A surface that mixes carboxylates with exposed aromatic and aliphatic side chains poses a double chemical problem. A binder has to cover the nonpolar groups, yet every polar group it takes out of water needs a new partner. The largely helical site considered here, on the DUF4298 domain-containing protein of Actinomyces urogenitalis, is such a surface.

The target sequence is: MDAGTQARLSHFQALYARVERDNAELSAILEALPRMQERLAELVGYYDTQWSTDHEEIDSFPSGEGSYSILSEDAIYNEIHSRLSLVQEMEHTCREILSQE

The starting design is a 91-residue minibinder: SEEELRKIINNLEAHLIIFFRAVRNGLDDLDNGIKVTPAKIRRAKKLLKRVLTPYIKLRRTGRDYPDYLTEQVDEAIDLFIELIERAARSQ

Computed backbone of the complex, before any changes:
């Protein structure tokens, strides 16, 4: 096999392997989504019920592992809004991909 | 640009979803005999403001956008008024 053919096949072999890994990553995200939605739903449940009282009546609570305290005005709201924005963008991208058919 | 308009619309829709969930939770509380606290009313008001801000931005673009967005904003205002009126009567 000549060097030009070897280089061309090596490139597409590596590209194929990268596409395999990309598909594996997509599969892993899809498998994780139900659990991610469960966690968000629990946080939304808190936000819709008790959070407003806690926000107004409790002076502070440490952020712990998170970037901000859940008692701050925007911490929980921003994550809920960000998830909705991510889902909207995923839907848009998927529609564009499929419309190319 | 079309991309810019799409992002404004998506932002408004996200705020609407969060608002409607909060107000419906409050109305469901009232349906079950649970009083809606002043803190919950103040939060709903803040969430409504978060709807109205991007709605005004959308209108200021001068661009065409789907009629359902105006209908949803009108419904949001109506539901907020309903929440306040019903919460006051439950005292």
């Amino acid at each position: 096999m000549d060097a030009g053919t070897q280089a061309r096949l090596s490139h597409f072999q590596a590209l194929y392997a990268r596409v395999e890994r990309d598909n594996a990553e997509l599969s892993a995200i899809l498998e994780a989504l139900p659990r991610m939605q469960e966690r968000l739903a629990e946080l939304v449940g808190y936000y819709d019920t008790q959070w407003s009282t806690d926000h107004e009546e409790i002076d502070s609570f440490p952020s712990g592992e998170g970037s901000y305290s859940i008692l701050s005005e925007d911490a929980i709201y921003n994550e809920i809004h960000s998830r909705l924005s991510l889902v909207q963008e995923m839907e848009h991208t998927c529609r564009e991909i499929l419309s190319q058919e | 640009s079309e991309e810019e308009l799409r992002k404004i619309i998506n932002n408004l829709e996200a705020h609407l979803i969060i608002f409607f969930r909060a107000v419906r939770n409050g109305l469901d509380d009232l349906d079950n005999g649970i009083k809606v606290t002043p803190a919950k009313i103040r939060r709903a008001k803040k969430l409504l403001k978060r709807v109205l801000t991007p709605y005004i931005k959308l209108r200021r673009t001068g661009r065409d956008y789907p009629d359902y967005l105006t209908e949803q904003v009108d419904e949001a205002i109506d539901l907020f008024i309903e929440l306040i009126e019903r919460a006051a009567r439950s005292q």

All structures and binding outcomes described here are computational predictions, with no affinity measurements behind them. The binder meets the target through two helices. Helix 1 lays Ala14, Ile17 and Ile18 against a patch formed by target Tyr77, Ile80, His81 and Leu84, while helix 2 presents lysines and arginines to target Asp48, Glu56, Glu73 and Asp74. Each design is made from, and compared with, the parent sequence, meaning the best sequence found up to that point.

The first design, R43Q, is predicted to bind far better than the starting sequence. On helix 2, Arg43 forms a salt bridge with target Asp48, hydrogen-bonds to the backbone of Tyr47 and Asp48, and lies against Tyr47, Trp51 and Ser52. Glutamine keeps the bond to the Tyr47 backbone and the contact with Trp51 and Ser52, and binder Lys46 now rests against target Glu73. Since the gain comes despite a lost salt bridge, a plausible inference is that a compact neutral amide costs less to desolvate here than a guanidinium group. R43Q is carried forward.

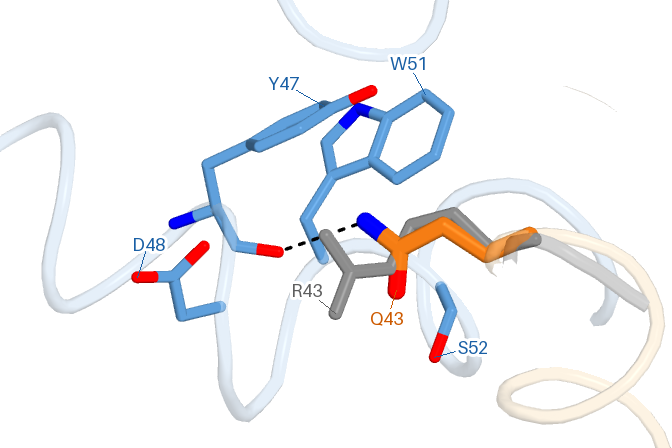
R43Q, with the old side chain in gray, the new one in orange, and target Tyr47, Asp48, Trp51 and Ser52 in blue. Dashes in these pictures mark polar contacts in a single prediction; a bond that most other predictions lack is treated as absent in the text.

With R21K, on helix 1, predicted binding is essentially unchanged. The arginine lies against target Val44 and Asp48, whereas the lysine keeps the Val44 contact and forms a salt bridge with Asp48. Either long cationic side chain appears adequate, and the parent sequence keeps Arg21.

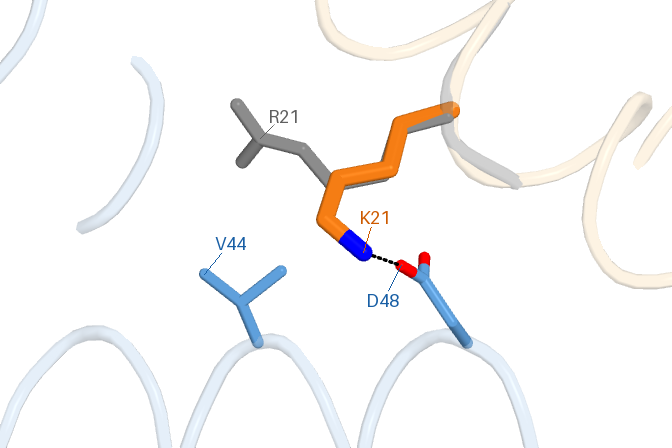
R21K beside target Val44 and Asp48.

The K40M design is expected to be a weaker binder. Lys40, on helix 2, donates a hydrogen bond to the backbone of target Asp48, while methionine only grazes Asp48 and Ser52. Binder Asn25 picks up a bond to that same backbone, but this apparently does not make up for leaving position 40 with so little hold on the target.

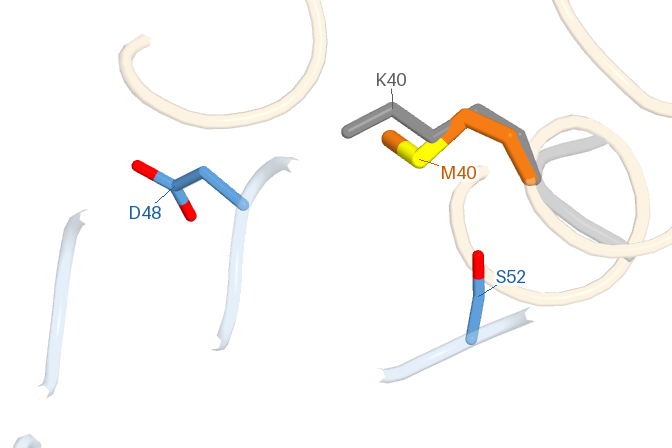
K40M with target Asp48 and Ser52.

E3A/A22H, a pair of helix 1 substitutions, gives a predicted loss. Ala3 removes a negative charge from the vicinity of target Glu89 and makes no lasting contact. His22 rests on target Asp48 and hydrogen-bonds to it, where alanine scarcely reached, and binder Arg21 gains a salt bridge to the same carboxylate. These changes look favorable, so the contacts do not explain the result, and neither substitution can be singled out.

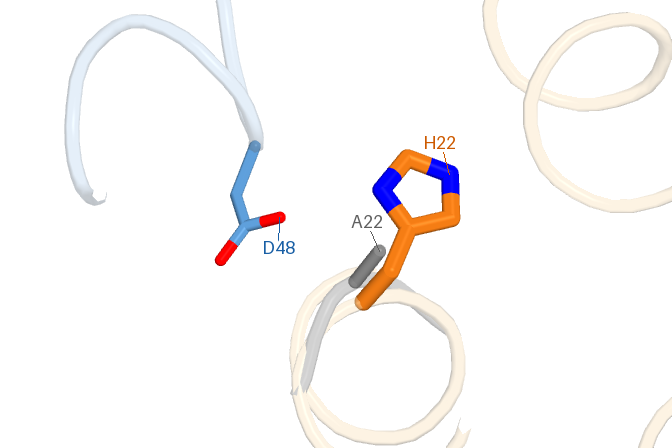
A22H next to target Asp48.

N10Y makes no appreciable difference to predicted binding. Asparagine and tyrosine at this helix 1 position both lie against target Gln88 and form a backbone hydrogen bond with it. A main-chain interaction need not depend on the side chain, which may be why the ring is tolerated without benefit. Asn10 stays.

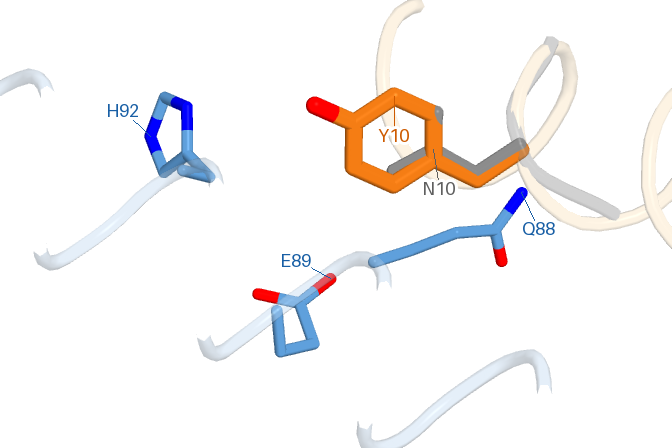
N10Y near target Gln88, Glu89 and His92.

The charge reversal K40E is predicted to bind far worse. In the parent sequence, Lys40 bonds to the backbone of target Asp48, but the variant cannot be placed reliably on the target, so its contacts are unknown. Glutamate cannot donate that bond and would bring a carboxylate close to Asp48, making repulsion a likely cause.

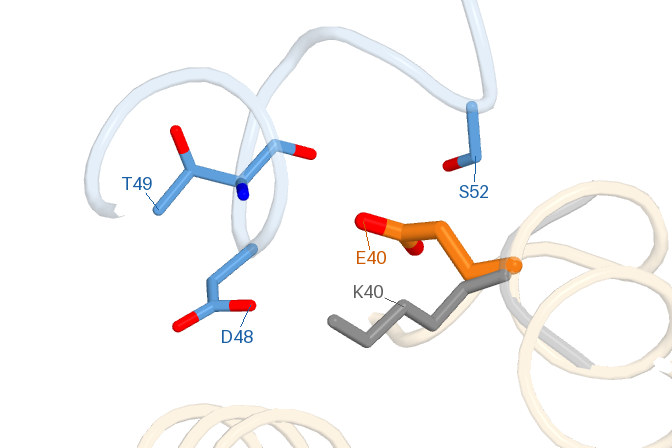
K40E overlaid on the pose of the parent sequence, with target Asp48, Thr49 and Ser52.

For R6N/E13S, the prediction is weaker binding. Near the start of helix 1, Arg6 pairs with target Glu89 and lies against His92, whereas the shorter, neutral asparagine holds on to neither. Binder position 13 only brushes target Gln88, before and after. Losing the arginine's contacts is the more likely cause, although this design does not separate the substitutions.

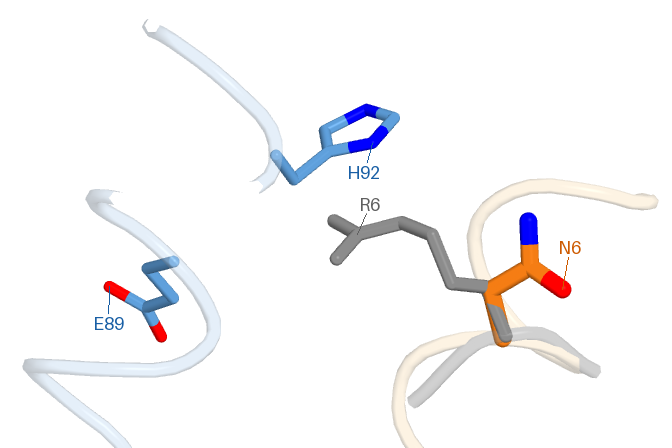
R6N with target Glu89 and His92.

Q43G/R50D brings a large predicted loss, and no dependable model of the complex emerges. On helix 2, glycine removes the side chain that bonds to the backbone of target Tyr47 and touches Trp51 and Ser52. Aspartate replaces an arginine that pairs with target Asp74 and leans on Tyr77. Lost packing, charge repulsion and the low helix propensity of glycine could all contribute.

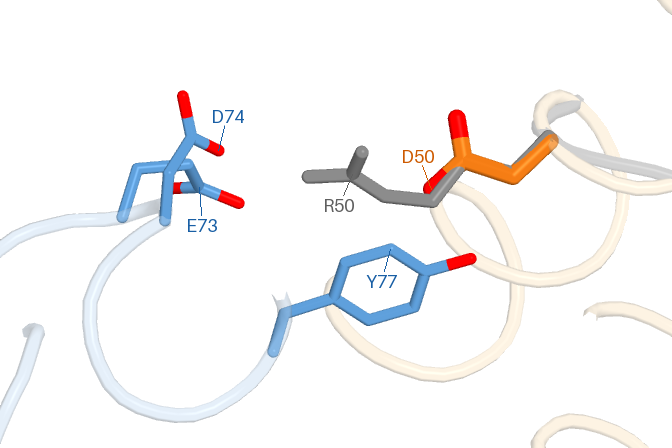
R50D overlaid on the pose of the parent sequence, with target Glu73, Asp74 and Tyr77.

The design N10Q/A14W is expected to be a much weaker binder. Ala14 sits against target His81 and Leu84, and tryptophan extends this footprint to Ser85 and Gln88. Its neighbors on helix 1, however, lose their grip: Gln10 hardly reaches target Gln88, which Asn10 engaged, and binder Arg6, His15 and Ile17 no longer pack against target His92, His81 and Leu84, respectively. The pattern suggests that the bulky indole props the helix away from the surface, though N10Q may share the responsibility.

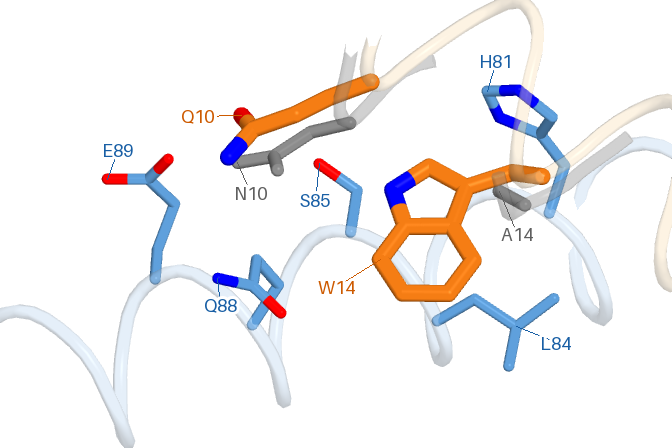
N10Q/A14W with target His81, Leu84, Ser85, Gln88 and Glu89.

L47N, on helix 2, is predicted to bind better. Binder Leu47 rests on target Tyr77, and asparagine preserves this contact while adding a hydrogen bond to target Tyr47. Elsewhere in the binder, Gln43 settles against that same Tyr47, Asn25 bonds to target Asp48, and Arg50 bonds to the backbone of target Glu73. Tyrosine offers a hydroxyl as well as a ring, so a small amide probably complements these tyrosines better than a purely hydrocarbon side chain. L47N joins R43Q in the parent sequence.

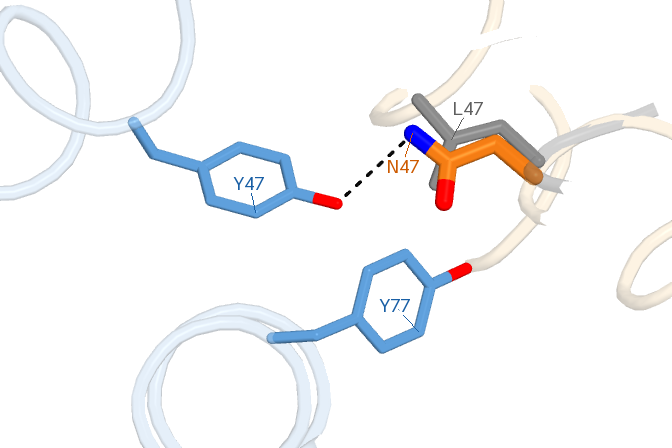
L47N beside target Tyr47 and Tyr77.

Against this new parent sequence, R21K/Q43L is a predicted loss. Lys21 again touches target Val44 and pairs with Asp48. Leu43 covers target Tyr47, Trp51 and Ser52 as glutamine does, but cannot bond to the Tyr47 backbone. The hydrogen bonds from binder Asn25 and Asn47 also disappear, as does the packing of Arg42 against target Glu56, although Lys46 gains a salt bridge to target Asp74. Because R21K alone was neutral in the earlier background, suspicion falls on the missing amide at position 43.

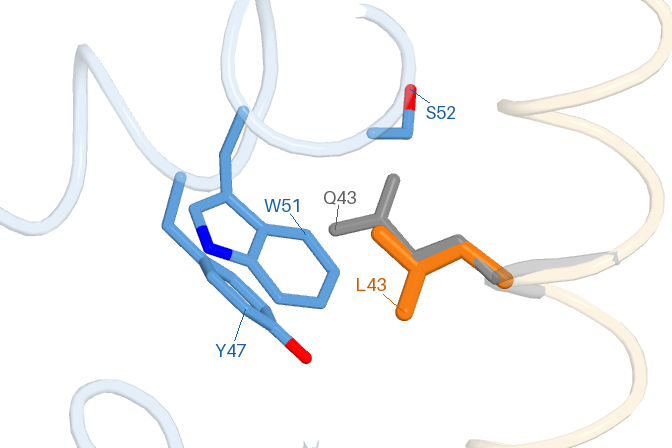
Q43L with target Tyr47, Trp51 and Ser52.

K46R leaves predicted binding about where it was. On helix 2, Lys46 lies against target Glu73 and pairs with its carboxylate. Arginine does likewise and also reaches Asp74, while binder Arg42 loses its packing against target Glu56. Surface ion pairs compete with water and often add little, which may apply here. The substitution is not retained.

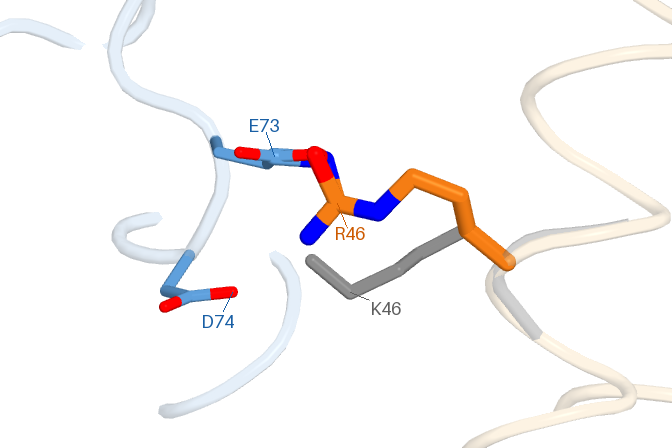
K46R with target Glu73 and Asp74.

R6N/Q43F is predicted to bind much worse. Asn6 again gives up the arginine's contacts with target Glu89 and His92. Phe43 lies over target Tyr47, Trp51 and Ser52 without glutamine's backbone hydrogen bond. In addition, binder Asn25 loses its bond to target Asp48, and binder Ala39 and Arg42 lose their packing against Ser52 and Glu56, respectively. Both helices seem to be affected, and the share of each substitution is unresolved.

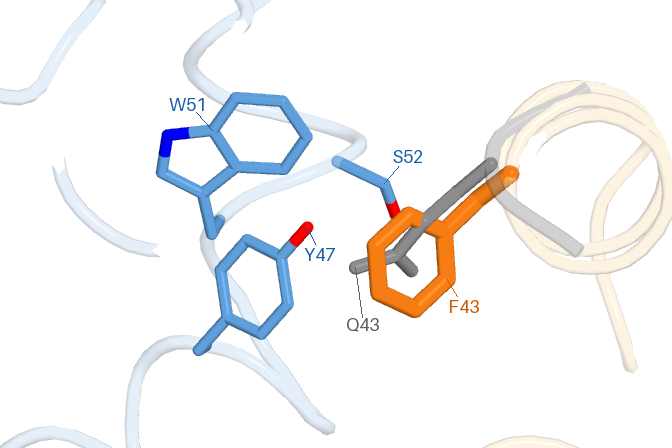
Q43F against target Tyr47, Trp51 and Ser52.

The K40Y design is expected to bind about as well as the parent sequence, which keeps its lysine. Tyrosine trades the hydrogen bond to the backbone of target Asp48 for packing against that residue. Binder Asn25 shifts its bond to the Asp48 backbone, and binder Arg42 loses its packing against target Glu56. Taken with methionine and glutamate, this suggests that position 40 needs some real contact with Asp48, polar or otherwise, and that positive charge is dispensable.

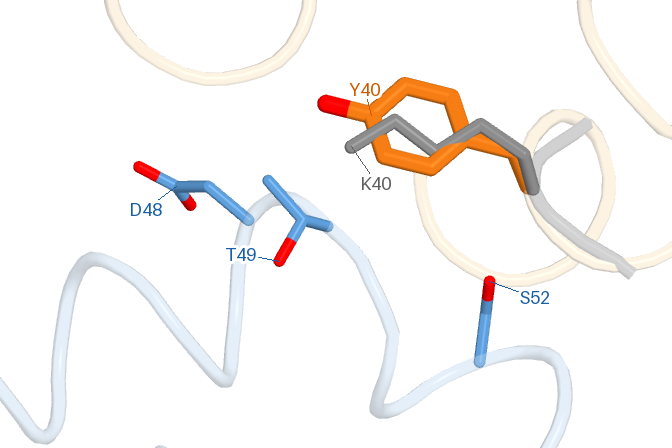
K40Y near target Asp48, Thr49 and Ser52.

A39W/Q43K yields a weaker predicted binder. On helix 2, Trp39 adds target Thr53 to alanine's contacts with Ser52 and Glu56, while Lys43 retains glutamine's interactions and adds a salt bridge to target Asp48. Binder Lys46 also pairs with target Asp74, but the hydrogen bonds of binder Asn25 and Asn47 and the packing of Arg42 are lost. The result agrees with the earlier preference for glutamine over a cation at position 43, although the tryptophan could equally be responsible.

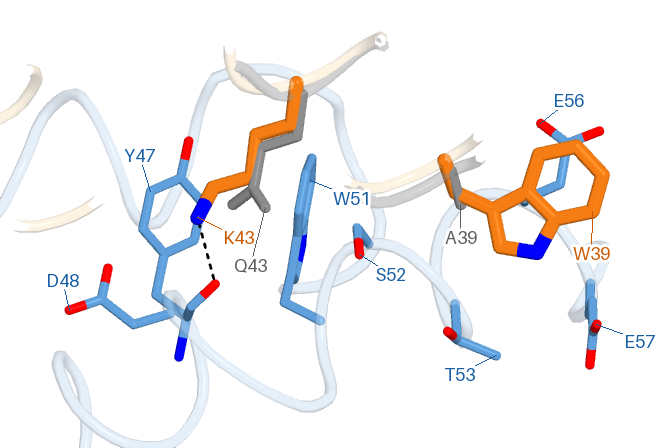
A39W/Q43K with target Tyr47, Asp48, Trp51, Ser52, Thr53, Glu56 and Glu57.

I18L causes a large predicted loss. At this helix 1 position, both isomers touch target Tyr77, Ile80, His81 and Leu84, so the contacts alone offer no explanation. Isoleucine branches at the β carbon and leucine at the γ carbon, and the patch may be sensitive to exactly where that bulk sits.

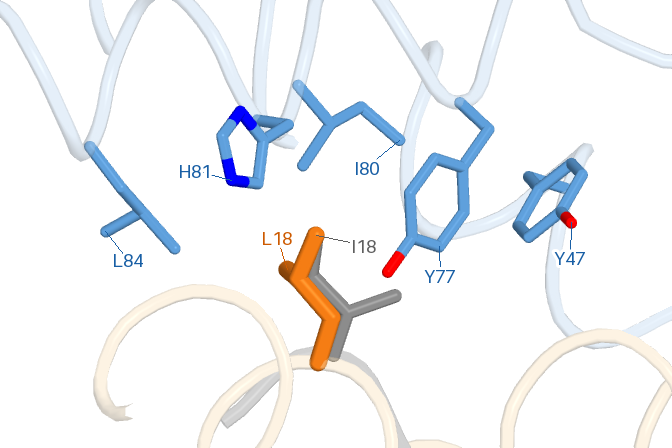
I18L among target Tyr47, Tyr77, Ile80, His81 and Leu84.

The helix 1 design H15N/A22N is expected to be a stronger binder. His15 both packs against and hydrogen-bonds to target Tyr77 and His81, and asparagine keeps the bonds without the packing. Asn22 bonds to target Asp48, which alanine hardly reached, while binder Asn25 gives up its own bond to Asp48 and Arg42 its packing against target Glu56. Small amides may satisfy these polar groups with less crowding, but neither substitution is tested alone, and His22 also bonded to Asp48 in a design that fared worse. Both substitutions are carried forward.

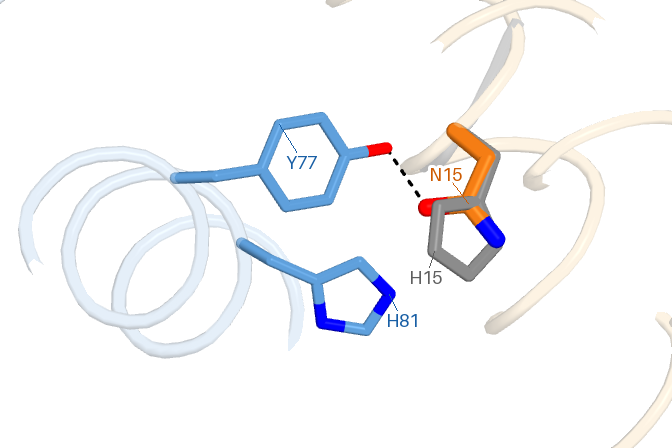
H15N beside target Tyr77 and His81.

In this background, K46R produces no clear change in predicted binding. Lys46 now only skims target Glu73 and Asp74, whereas arginine lies against Glu73 and forms a salt bridge with it. An added ion pair again seems to count for little at this position, and lysine remains.

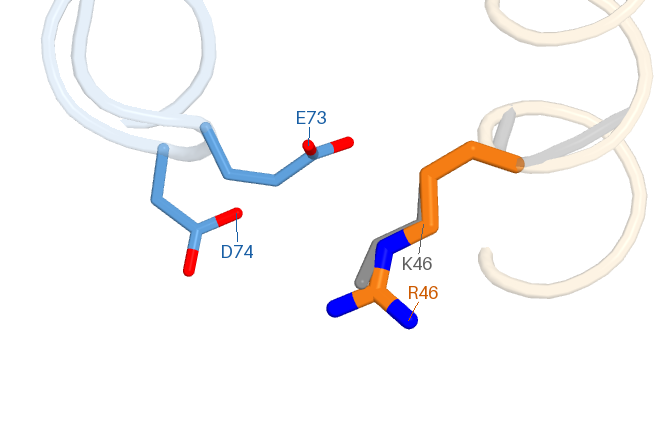
K46R alongside target Glu73 and Asp74.

The best design overall is H15N/A22N/R43Q/L47N. It is predicted to bind far better than the starting sequence, and its interface is modelled with confidence.

Its sequence is: SEEELRKIINNLEANLIIFFRNVRNGLDDLDNGIKVTPAKIRQAKKNLKRVLTPYIKLRRTGRDYPDYLTEQVDEAIDLFIELIERAARSQ

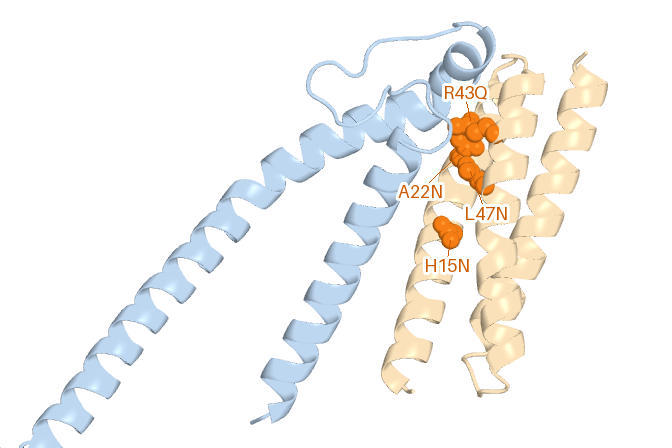
The final complex, with the target in pale blue, the binder in pale orange, and side chains that differ from the start as orange spheres.

For this target, the predictions favor a closely fitted nonpolar center bordered by neutral hydrogen-bonding side chains. On helix 1, Ala14, Ile17 and Ile18 cover the patch around target His81 and Leu84. Position 18 strongly prefers isoleucine to leucine, and position 14 is probably best kept small. Around this center, amides are favored: binder Gln43 bonds to the backbone of target Tyr47 and binder Asn47 to its side chain, each supported by a single substitution. Binder Asn15 and Asn22 are supported only as a pair, the former engaging target Tyr77 and His81 and the latter Asp48.

The favored design also keeps Arg6, Arg42 and Arg50 opposite target Glu89, Glu56 and Asp74, respectively, although none of these pairs is tested in isolation. Binder position 40 accepts lysine or tyrosine, positions 21 and 46 accept lysine or arginine, and position 10 accepts asparagine or tyrosine. The predictions argue against methionine and especially glutamate at position 40, and against arginine at 43. Less directly, through combined substitutions, they also disfavor lysine, glycine or hydrophobic residues at 43, aspartate at 50 and asparagine at 6. Acidic as the site is, extra salt bridges bring no predicted gain in these designs, and shape and well-placed amides appear to matter more.